# A helical minibinder on a MarR-type helix-turn-helix protein

The surface covered by this binder lies mainly along two helical stretches of its target, a bacterial HTH marR-type domain-containing protein. One presents an aromatic ring among charged side chains, while the other runs from small residues to a basic end. The binder, 65 residues long, lays two helices across them.

Target sequence: MSEPPPEPTSIGTWAKRYYYANRAAVEAVLRPHGLGSTQWAVLYELTTSGPTSQRDLGRVLHIERASLSGVVATLVRKGLVEQTPSETDQRQRLVMLTDAGRSVWKKLPDPFAEVRTVALEGVDAGEVATAIRVLERATAQVERHSFG

Starting binder sequence: SKEEIKKYEEILDILYEAQKILLDMLQKAKKEGSPKAKKINELGDKVEEATEITLELKYQAFPNA

Here is the predicted structure of the unmutated complex.
Amino acid sequence: MSEPPPEPTSIGTWAKRYYYANRAAVEAVLRPHGLGSTQWAVLYELTTSGPTSQRDLGRVLHIERASLSGVVATLVRKGLVEQTPSETDQRQRLVMLTDAGRSVWKKLPDPFAEVRTVALEGVDAGEVATAIRVLERATAQVERHSFG
Amino acid sequence: SKEEIKKYEEILDILYEAQKILLDMLQKAKKEGSPKAKKINELGDKVEEATEITLELKYQAFPNA
Repeated sequence: MSEPPPEPTSIGTWAKRYYYANRAAVEAVLRPHGLGSTQWAVLYELTTSGPTSQRDLGRVLHIERASLSGVVATLVRKGLVEQTPSETDQRQRLVMLTDAGRSVWKKLPDPFAEVRTVALEGVDAGEVATAIRVLERATAQVERHSFG
Repeated sequence: SKEEIKKYEEILDILYEAQKILLDMLQKAKKEGSPKAKKINELGDKVEEATEITLELKYQAFPNA
């Protein structure tokens, strides 16, 4: 009686609640390694795609340009990445891993995988697949619809 | 709470800007061979620690509302 009822039909409320719980857990997994989740995501992208502009990193990772600039500055200061001028656009800089960055990457856990394992313990794989399809379809339909 | 989350986002913006300033200062200090480079890097580490704590607080704010 003393607690409010949950929103009975809103997948948006529960998607948001899970997102925040997941992100808090990811940060906690990375904290002993001295790394933030956004730093991890940048290192991941550079490992898989090679040298990448800050503009492209922001687009791929869905991170605001100002925030990404601060994260990249942190990684450069730590010696894990470096910036070089782009051959095709001298005003745009490519971000790339250093040898130290590659060495650190090899020692890092995948915090998203670790959290996912805990979150889905005892959950049927078919239920997980259904939840993903529902969220993907709902997201696409909302994005396609013009609400004004 | 939504208001609490926005406050943490404001703090994060400040901390990210500080890292950009510190990187510029560090690069200049290294180019000049200044002994300040070590202390500037230490400051950057503390700003990063603050950033990590702020992110934890931000992401935990929703479940505690």

All structures and binding outcomes described here were computed, not measured. Each variant was made from the working design, the best one up to that point, and compared with it. Replacements always refer to binder residues.

## The first helix and the far end of the second

The first variant changed Leu23 to Ala. In the binder's first helix, this leucine rested against the target's Ala73, Val76 and Arg77. The variant was predicted to bind more weakly. Alanine reached only Ala73, and binder Tyr16 lost touch with target Val71. A methyl group was probably too short to cover the nonpolar patch beneath the leucine.

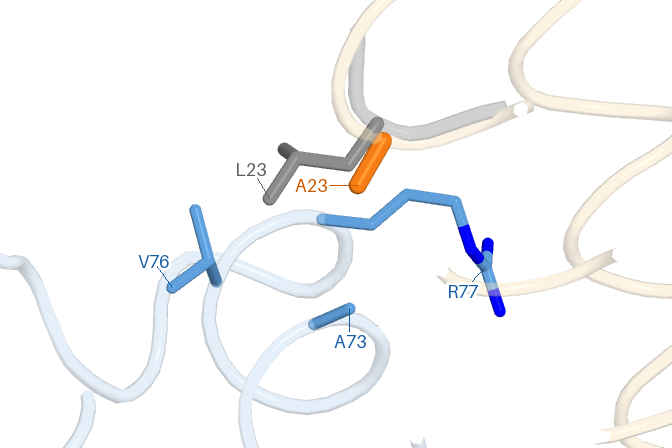
Leu23 to Ala beside target Ala73, Val76 and Arg77, with the old side chain in gray, the new one in orange and target residues in blue. Only one of the repeated predictions is pictured each time, with dashes for its possible hydrogen bonds; the description keeps to bonds found in a majority of the models.

Two replacements in the second helix came together, Glu52 to Gln and Phe62 to Glu. Glu52 had only grazed the target's Gly34, Leu35 and Gly36, whereas Phe62 lay against its Lys16, Arg17 and Tyr20. Predicted binding was about the same. Gln52 remained peripheral and Glu62 found no lasting partner, suggesting that the phenyl ring contributed less than its contacts implied.

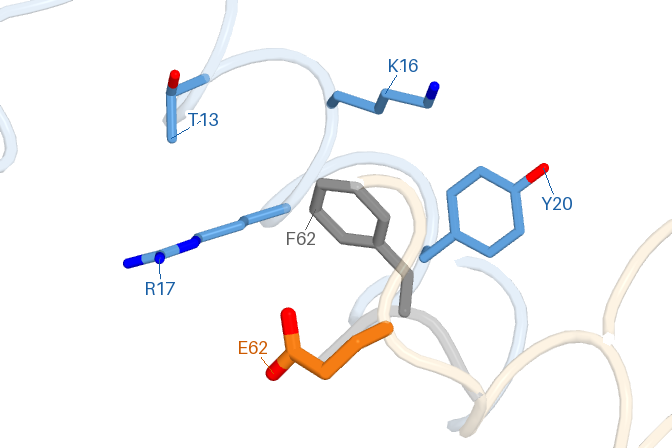
Phe62 to Glu, with target Thr13, Lys16, Arg17 and Tyr20.

Leu23 to Ala was next combined with Glu52 to Gln, altering both the contact with target Ala73, Val76 and Arg77 and the loose approach to Gly34 through Gly36. Weaker binding was predicted. Ala23 again met only Ala73 and Gln52 merely brushed the target, although binder Gln19 gained a hydrogen bond to target Thr74. The shortened leucine would be enough to explain the result.

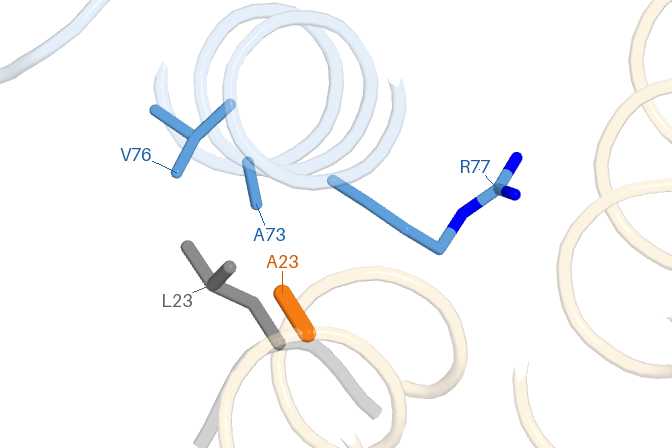
Leu23 to Ala near the target's Ala73, Val76 and Arg77.

Another variant paired Leu23 to Ala, on the same patch, with Pro63 to Phe, where the proline had no persistent target contact. It was predicted to bind more weakly. Phe63 reached target Tyr20 and Ala21, but Ala23 retained only Ala73. Binder Gln19 exchanged its hydrogen bond to target Arg77 for one to Thr74, while fitting less closely against that threonine. Whatever the new ring offered apparently did not offset the missing leucine.

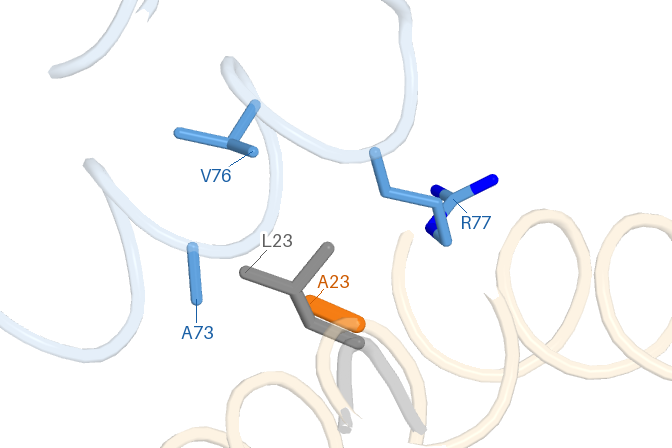
Leu23 to Ala, shown with target Ala73, Val76 and Arg77.

## Around the target's Arg77 and Tyr20

Asn41 to Ser altered a second-helix residue that made both backbone and side-chain hydrogen bonds to target Arg77. The prediction was for weaker binding. Serine kept only the backbone bond, presumably because its hydroxyl could not reach as far as the amide. New contacts from binder Glu52 to target Leu35 and Gly36 did not appear to compensate.

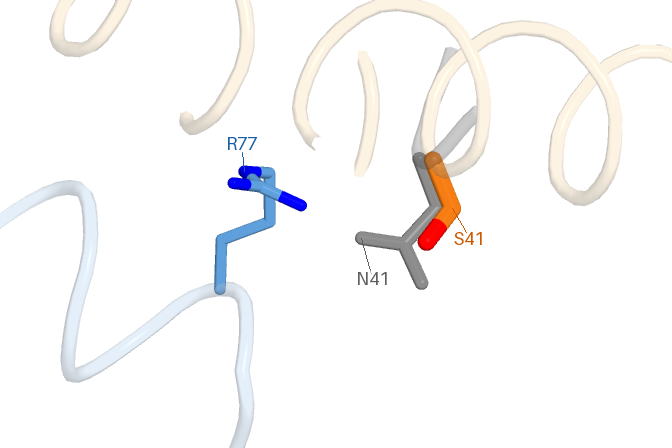
Asn41 to Ser beside target Arg77.

Near the start of the first helix, Ile5 leaned on the target's Tyr20. Changing Ile5 to Leu left predicted binding essentially unchanged. Leucine only skimmed the ring, so this contact probably mattered little.

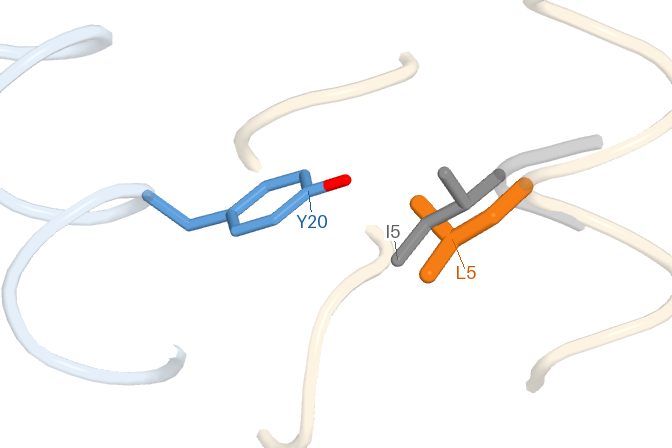
Ile5 to Leu beside target Tyr20.

Asp45 to Gln removed the charge from a second-helix residue that formed a salt bridge with target Arg77. This variant was predicted to bind more weakly, and its position on the target was too uncertain for contacts to be assigned. An amide can accept hydrogen bonds but cannot balance arginine's positive charge, a plausible reason for the decline.

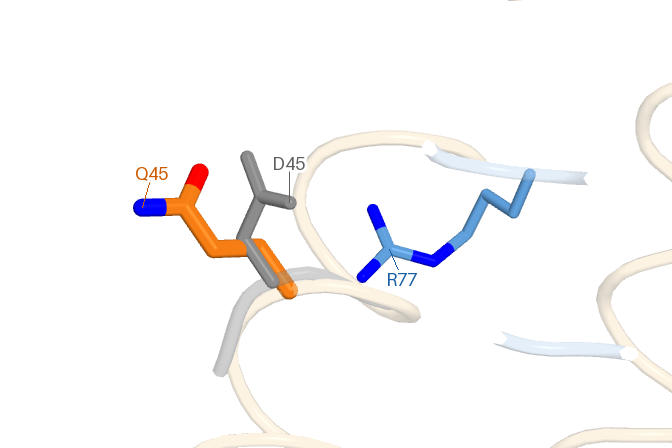
Asp45 to Gln beside target Arg77.

Leu23 to Ile kept the size and nonpolar character of the side chain facing target Ala73, Val76 and Arg77. Predicted binding was far weaker, and no reliable arrangement of the complex emerged. Isoleucine branches next to the backbone and suits a helix less well than leucine, so it may have crowded the site, although no contacts could confirm this.

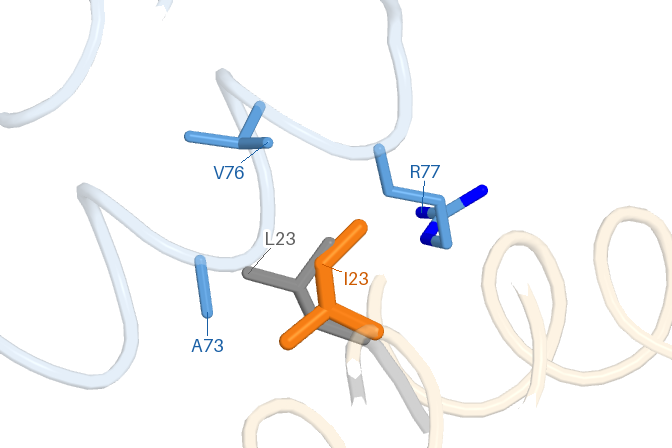
Leu23 to Ile, with target Ala73, Val76 and Arg77.

Leu23 to Gln placed a polar side chain where leucine had covered that same patch. The variant was predicted to bind much more weakly, and its placement was uncertain. Burying an amide against nonpolar groups would probably be costly. Taken together, the alanine, isoleucine and glutamine variants suggested that reach, shape and nonpolar character all mattered here.

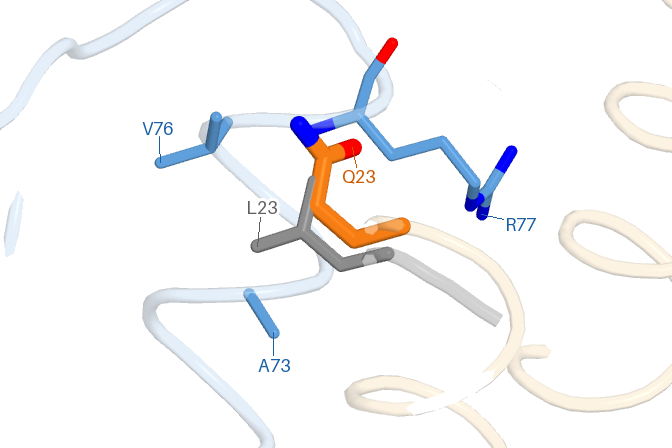
Leu23 to Gln, with target Ala73, Val76 and Arg77.

Asp45 to Leu was tried with Tyr59 to Arg. The aspartate had paired with target Arg77, and the tyrosine, farther along the second helix, had lain across target Tyr20, Arg23, Ala24 and Glu27. Much weaker binding was predicted, with no dependable model of the complex. Losing the salt bridge, losing the ring and bringing a positive charge near target Arg23 could each have contributed, but their effects could not be separated.

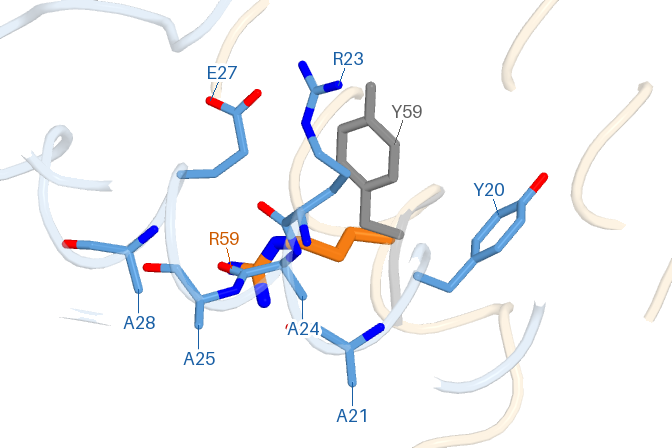
Tyr59 to Arg, with the variant laid onto the earlier design's pose, among target Tyr20, Ala21, Arg23, Ala24, Ala25, Glu27 and Ala28.

## The end of the second helix

Phe62 to Leu exchanged the ring beside target Lys16, Arg17 and Tyr20 for a smaller aliphatic group. The variant was predicted to bind about as tightly as the working design. Leucine kept Arg17 and Tyr20 but not Lys16, another indication that this position did not need an aromatic ring.

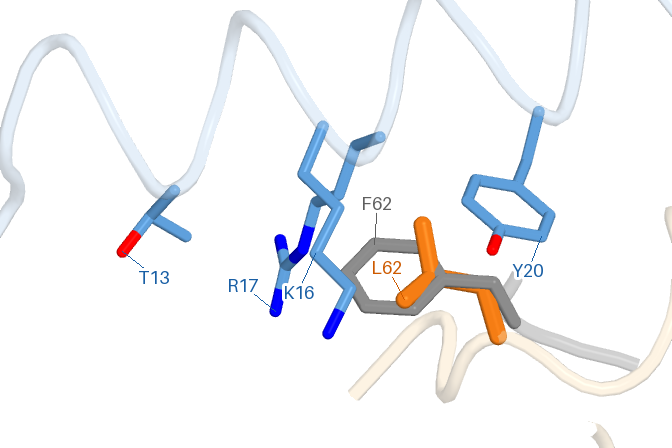
Phe62 to Leu, with target Thr13, Lys16, Arg17 and Tyr20.

Phe62 to Glu was then joined with Pro63 to Phe. The original phenylalanine touched target Lys16, Arg17 and Tyr20, while the proline had no regular partner. This variant was predicted to bind more tightly and became the working design.

Glu62 lay against target Tyr20 and formed a salt bridge with Arg23, Phe63 met Arg17 and Tyr20, and binder Ala65 gained a backbone hydrogen bond to target Lys16. In exchange, binder Glu56 lost its salt bridge to target Arg31, binder Tyr59 left target Tyr20 and Ala24, and binder Glu52 approached the like charge of target Glu27. Moving the ring along by one residue and placing an acid beside it plausibly suited this basic, aromatic surface. Neither replacement was tested alone, so the credit belonged to the pair.

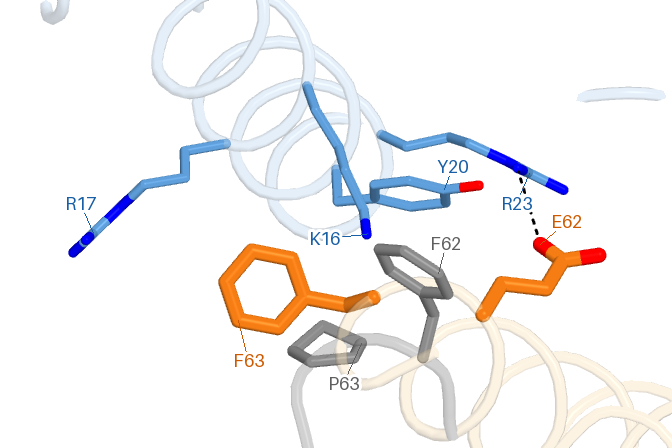
Phe62 to Glu and Pro63 to Phe, with the old binder laid onto the new pose, beside target Lys16, Arg17, Tyr20 and Arg23.

## The Arg77 site and the binder's tail

Gly44 to Ser added a side chain where the second helix's backbone was hydrogen-bonded to target Arg77. Predicted binding became far weaker, and the binder could not be placed with confidence. Glycine may have permitted a close approach that serine obstructed.

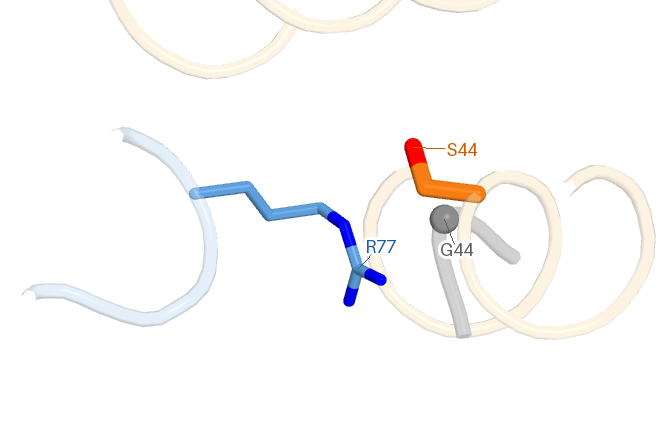
Gly44 to Ser beside target Arg77.

Leu23 to Ala was combined with Ala65 to Asp. The leucine covered target Ala73, Val76 and Arg77, and the alanine, in the binder's terminal loop, bonded through its backbone to target Lys16. The pair was predicted to bind more weakly. Ala23 touched only Ala73, and Asp65 made just glancing contact with Lys16 despite its complementary charge. Leucine's loss fitted the earlier pattern, leaving the aspartate's share unclear.

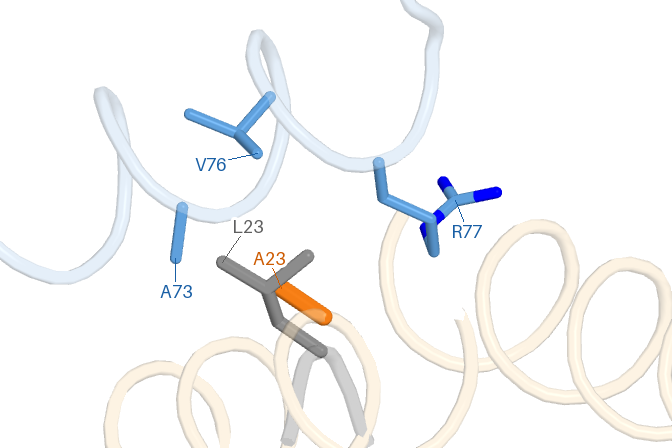
Leu23 to Ala against target Ala73, Val76 and Arg77.

Gly44 to Ala put a methyl group at the site of the backbone hydrogen bond to target Arg77. The variant was predicted to bind far more weakly. Ala44 pressed against the arginine instead of bonding to it. Binder Gln19 and the backbone of Asn41 also lost their hydrogen bonds to that arginine, and binder Glu48 lost its close fit against target Lys78. Gains elsewhere, including a salt bridge from binder Glu56 to target Arg31, apparently fell short. As with serine, there seemed to be no room for a side chain.

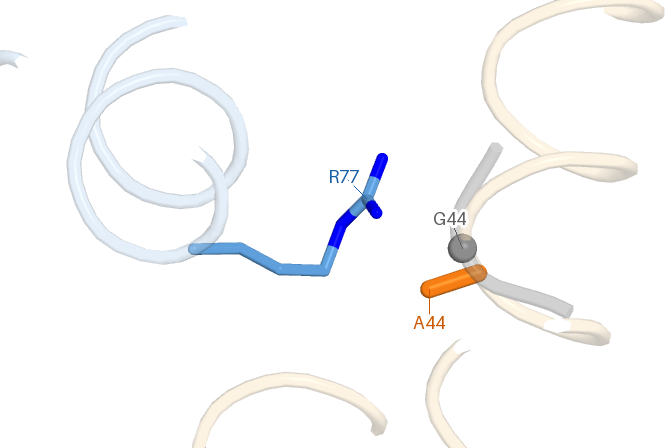
Gly44 to Ala beside target Arg77.

## Along the second helix to the terminus

Ile53 to Lys changed a second-helix residue with no sustained target contact. Much tighter binding was predicted, and the variant became the working design. Lys53 did not engage the target either, but binder Gln19 gained contact with target Ala73 and a hydrogen bond to Thr74, and binder Tyr59 returned to target Tyr20. The contacts did not explain how this came about. Lysine may have stabilized the binder's acid-rich helix and so improved its seating indirectly.

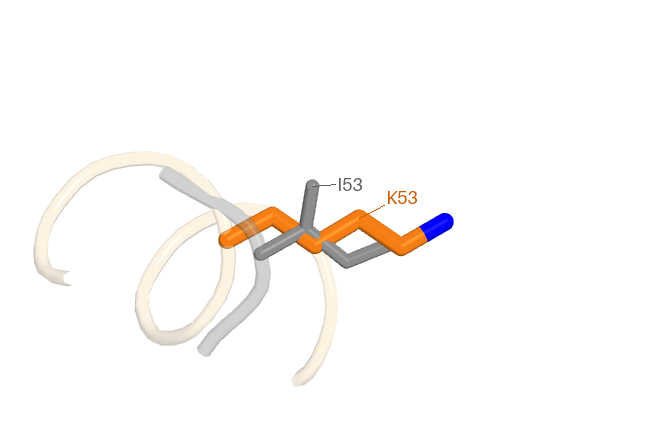
Ile53 to Lys, with no target residue close enough to be drawn.

Glu62 to Gly removed a side chain that, in the working design, rested on target Tyr20 and was hydrogen-bonded to it. Binding was predicted to weaken. Glycine only brushed target Lys16 and Tyr20. Binder Phe63 lost its backbone bond to target Lys16, and Gln19 lost its recently gained contacts, although Tyr59 and Phe63 found others. Lost side-chain contact and a more flexible helix end could both have been responsible.

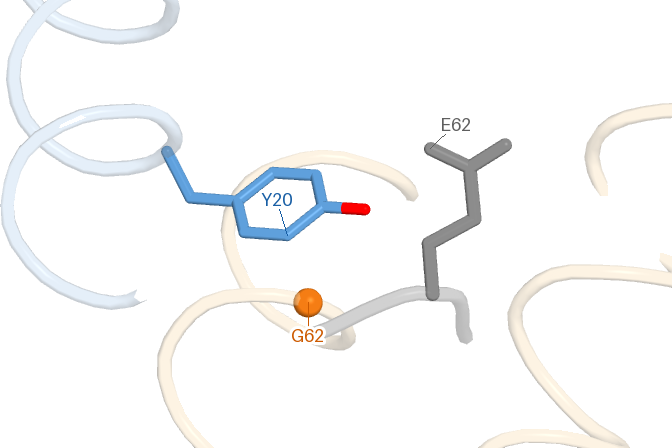
Glu62 to Gly beside target Tyr20.

Ala65 to Asn enlarged the terminal residue, whose backbone was hydrogen-bonded to target Lys16. The prediction was for much weaker binding. That bond survived, and binder Glu52 gained one to target Gln39, but binder Phe63 lost its own to Lys16. Binder Tyr59 also left target Tyr20, and Gln19 left target Ala73. The larger side chain may have shifted the tail, though these contacts hardly accounted for so large a decline.

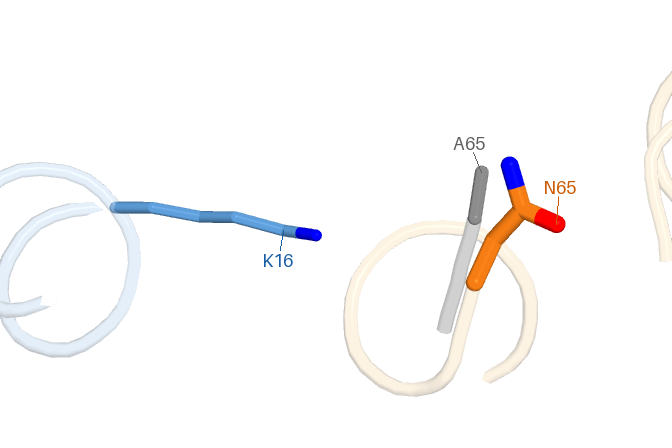
Ala65 to Asn beside target Lys16.

## What the target surface asks of a binder

The best design overall carried Ile53 to Lys, Phe62 to Glu and Pro63 to Phe. It was predicted to bind far more tightly than the starting design, with a confidently modelled interface.

Final binder sequence: SKEEIKKYEEILDILYEAQKILLDMLQKAKKEGSPKAKKINELGDKVEEATEKTLELKYQAEFNA

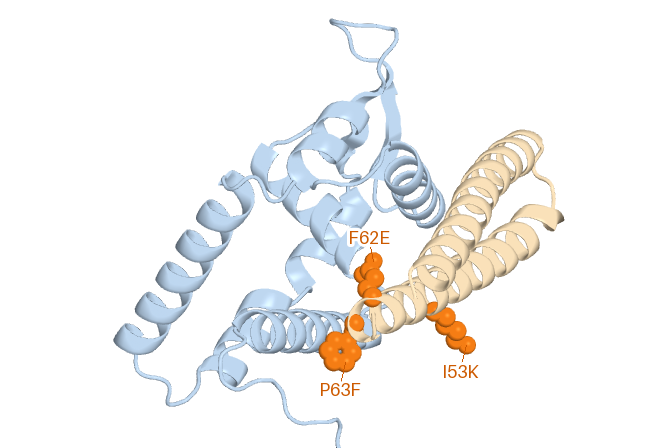
The whole final complex, with the target in pale blue, the binder in pale orange and the side chains that differ from the start as orange spheres.

The predictions favor a binder organized around the target's Arg77. On the binder, that means leucine at 23 to cover the adjoining Ala73 and Val76, glycine at 44 to leave room, asparagine at 41 for hydrogen bonding and a negative charge at 45. Binder Tyr16, Gln19, Lys20, Leu26 and Glu48 also lined this part of the interface, but their requirements went untested.

Around the target's Lys16, Arg17, Tyr20 and Arg23, the predictions favor binder Glu62 and Phe63 together, followed by a small alanine at 65. Binder Tyr59 lay here too, although its contribution was never isolated. Away from the contact surface, lysine is preferred to isoleucine at binder position 53, while position 5 accepts either isoleucine or leucine.

The changes to avoid, on these predictions, are a shorter, polar or beta-branched residue at 23, a side chain at 44, serine at 41, loss of the charge at 45, glycine at 62 and asparagine at 65.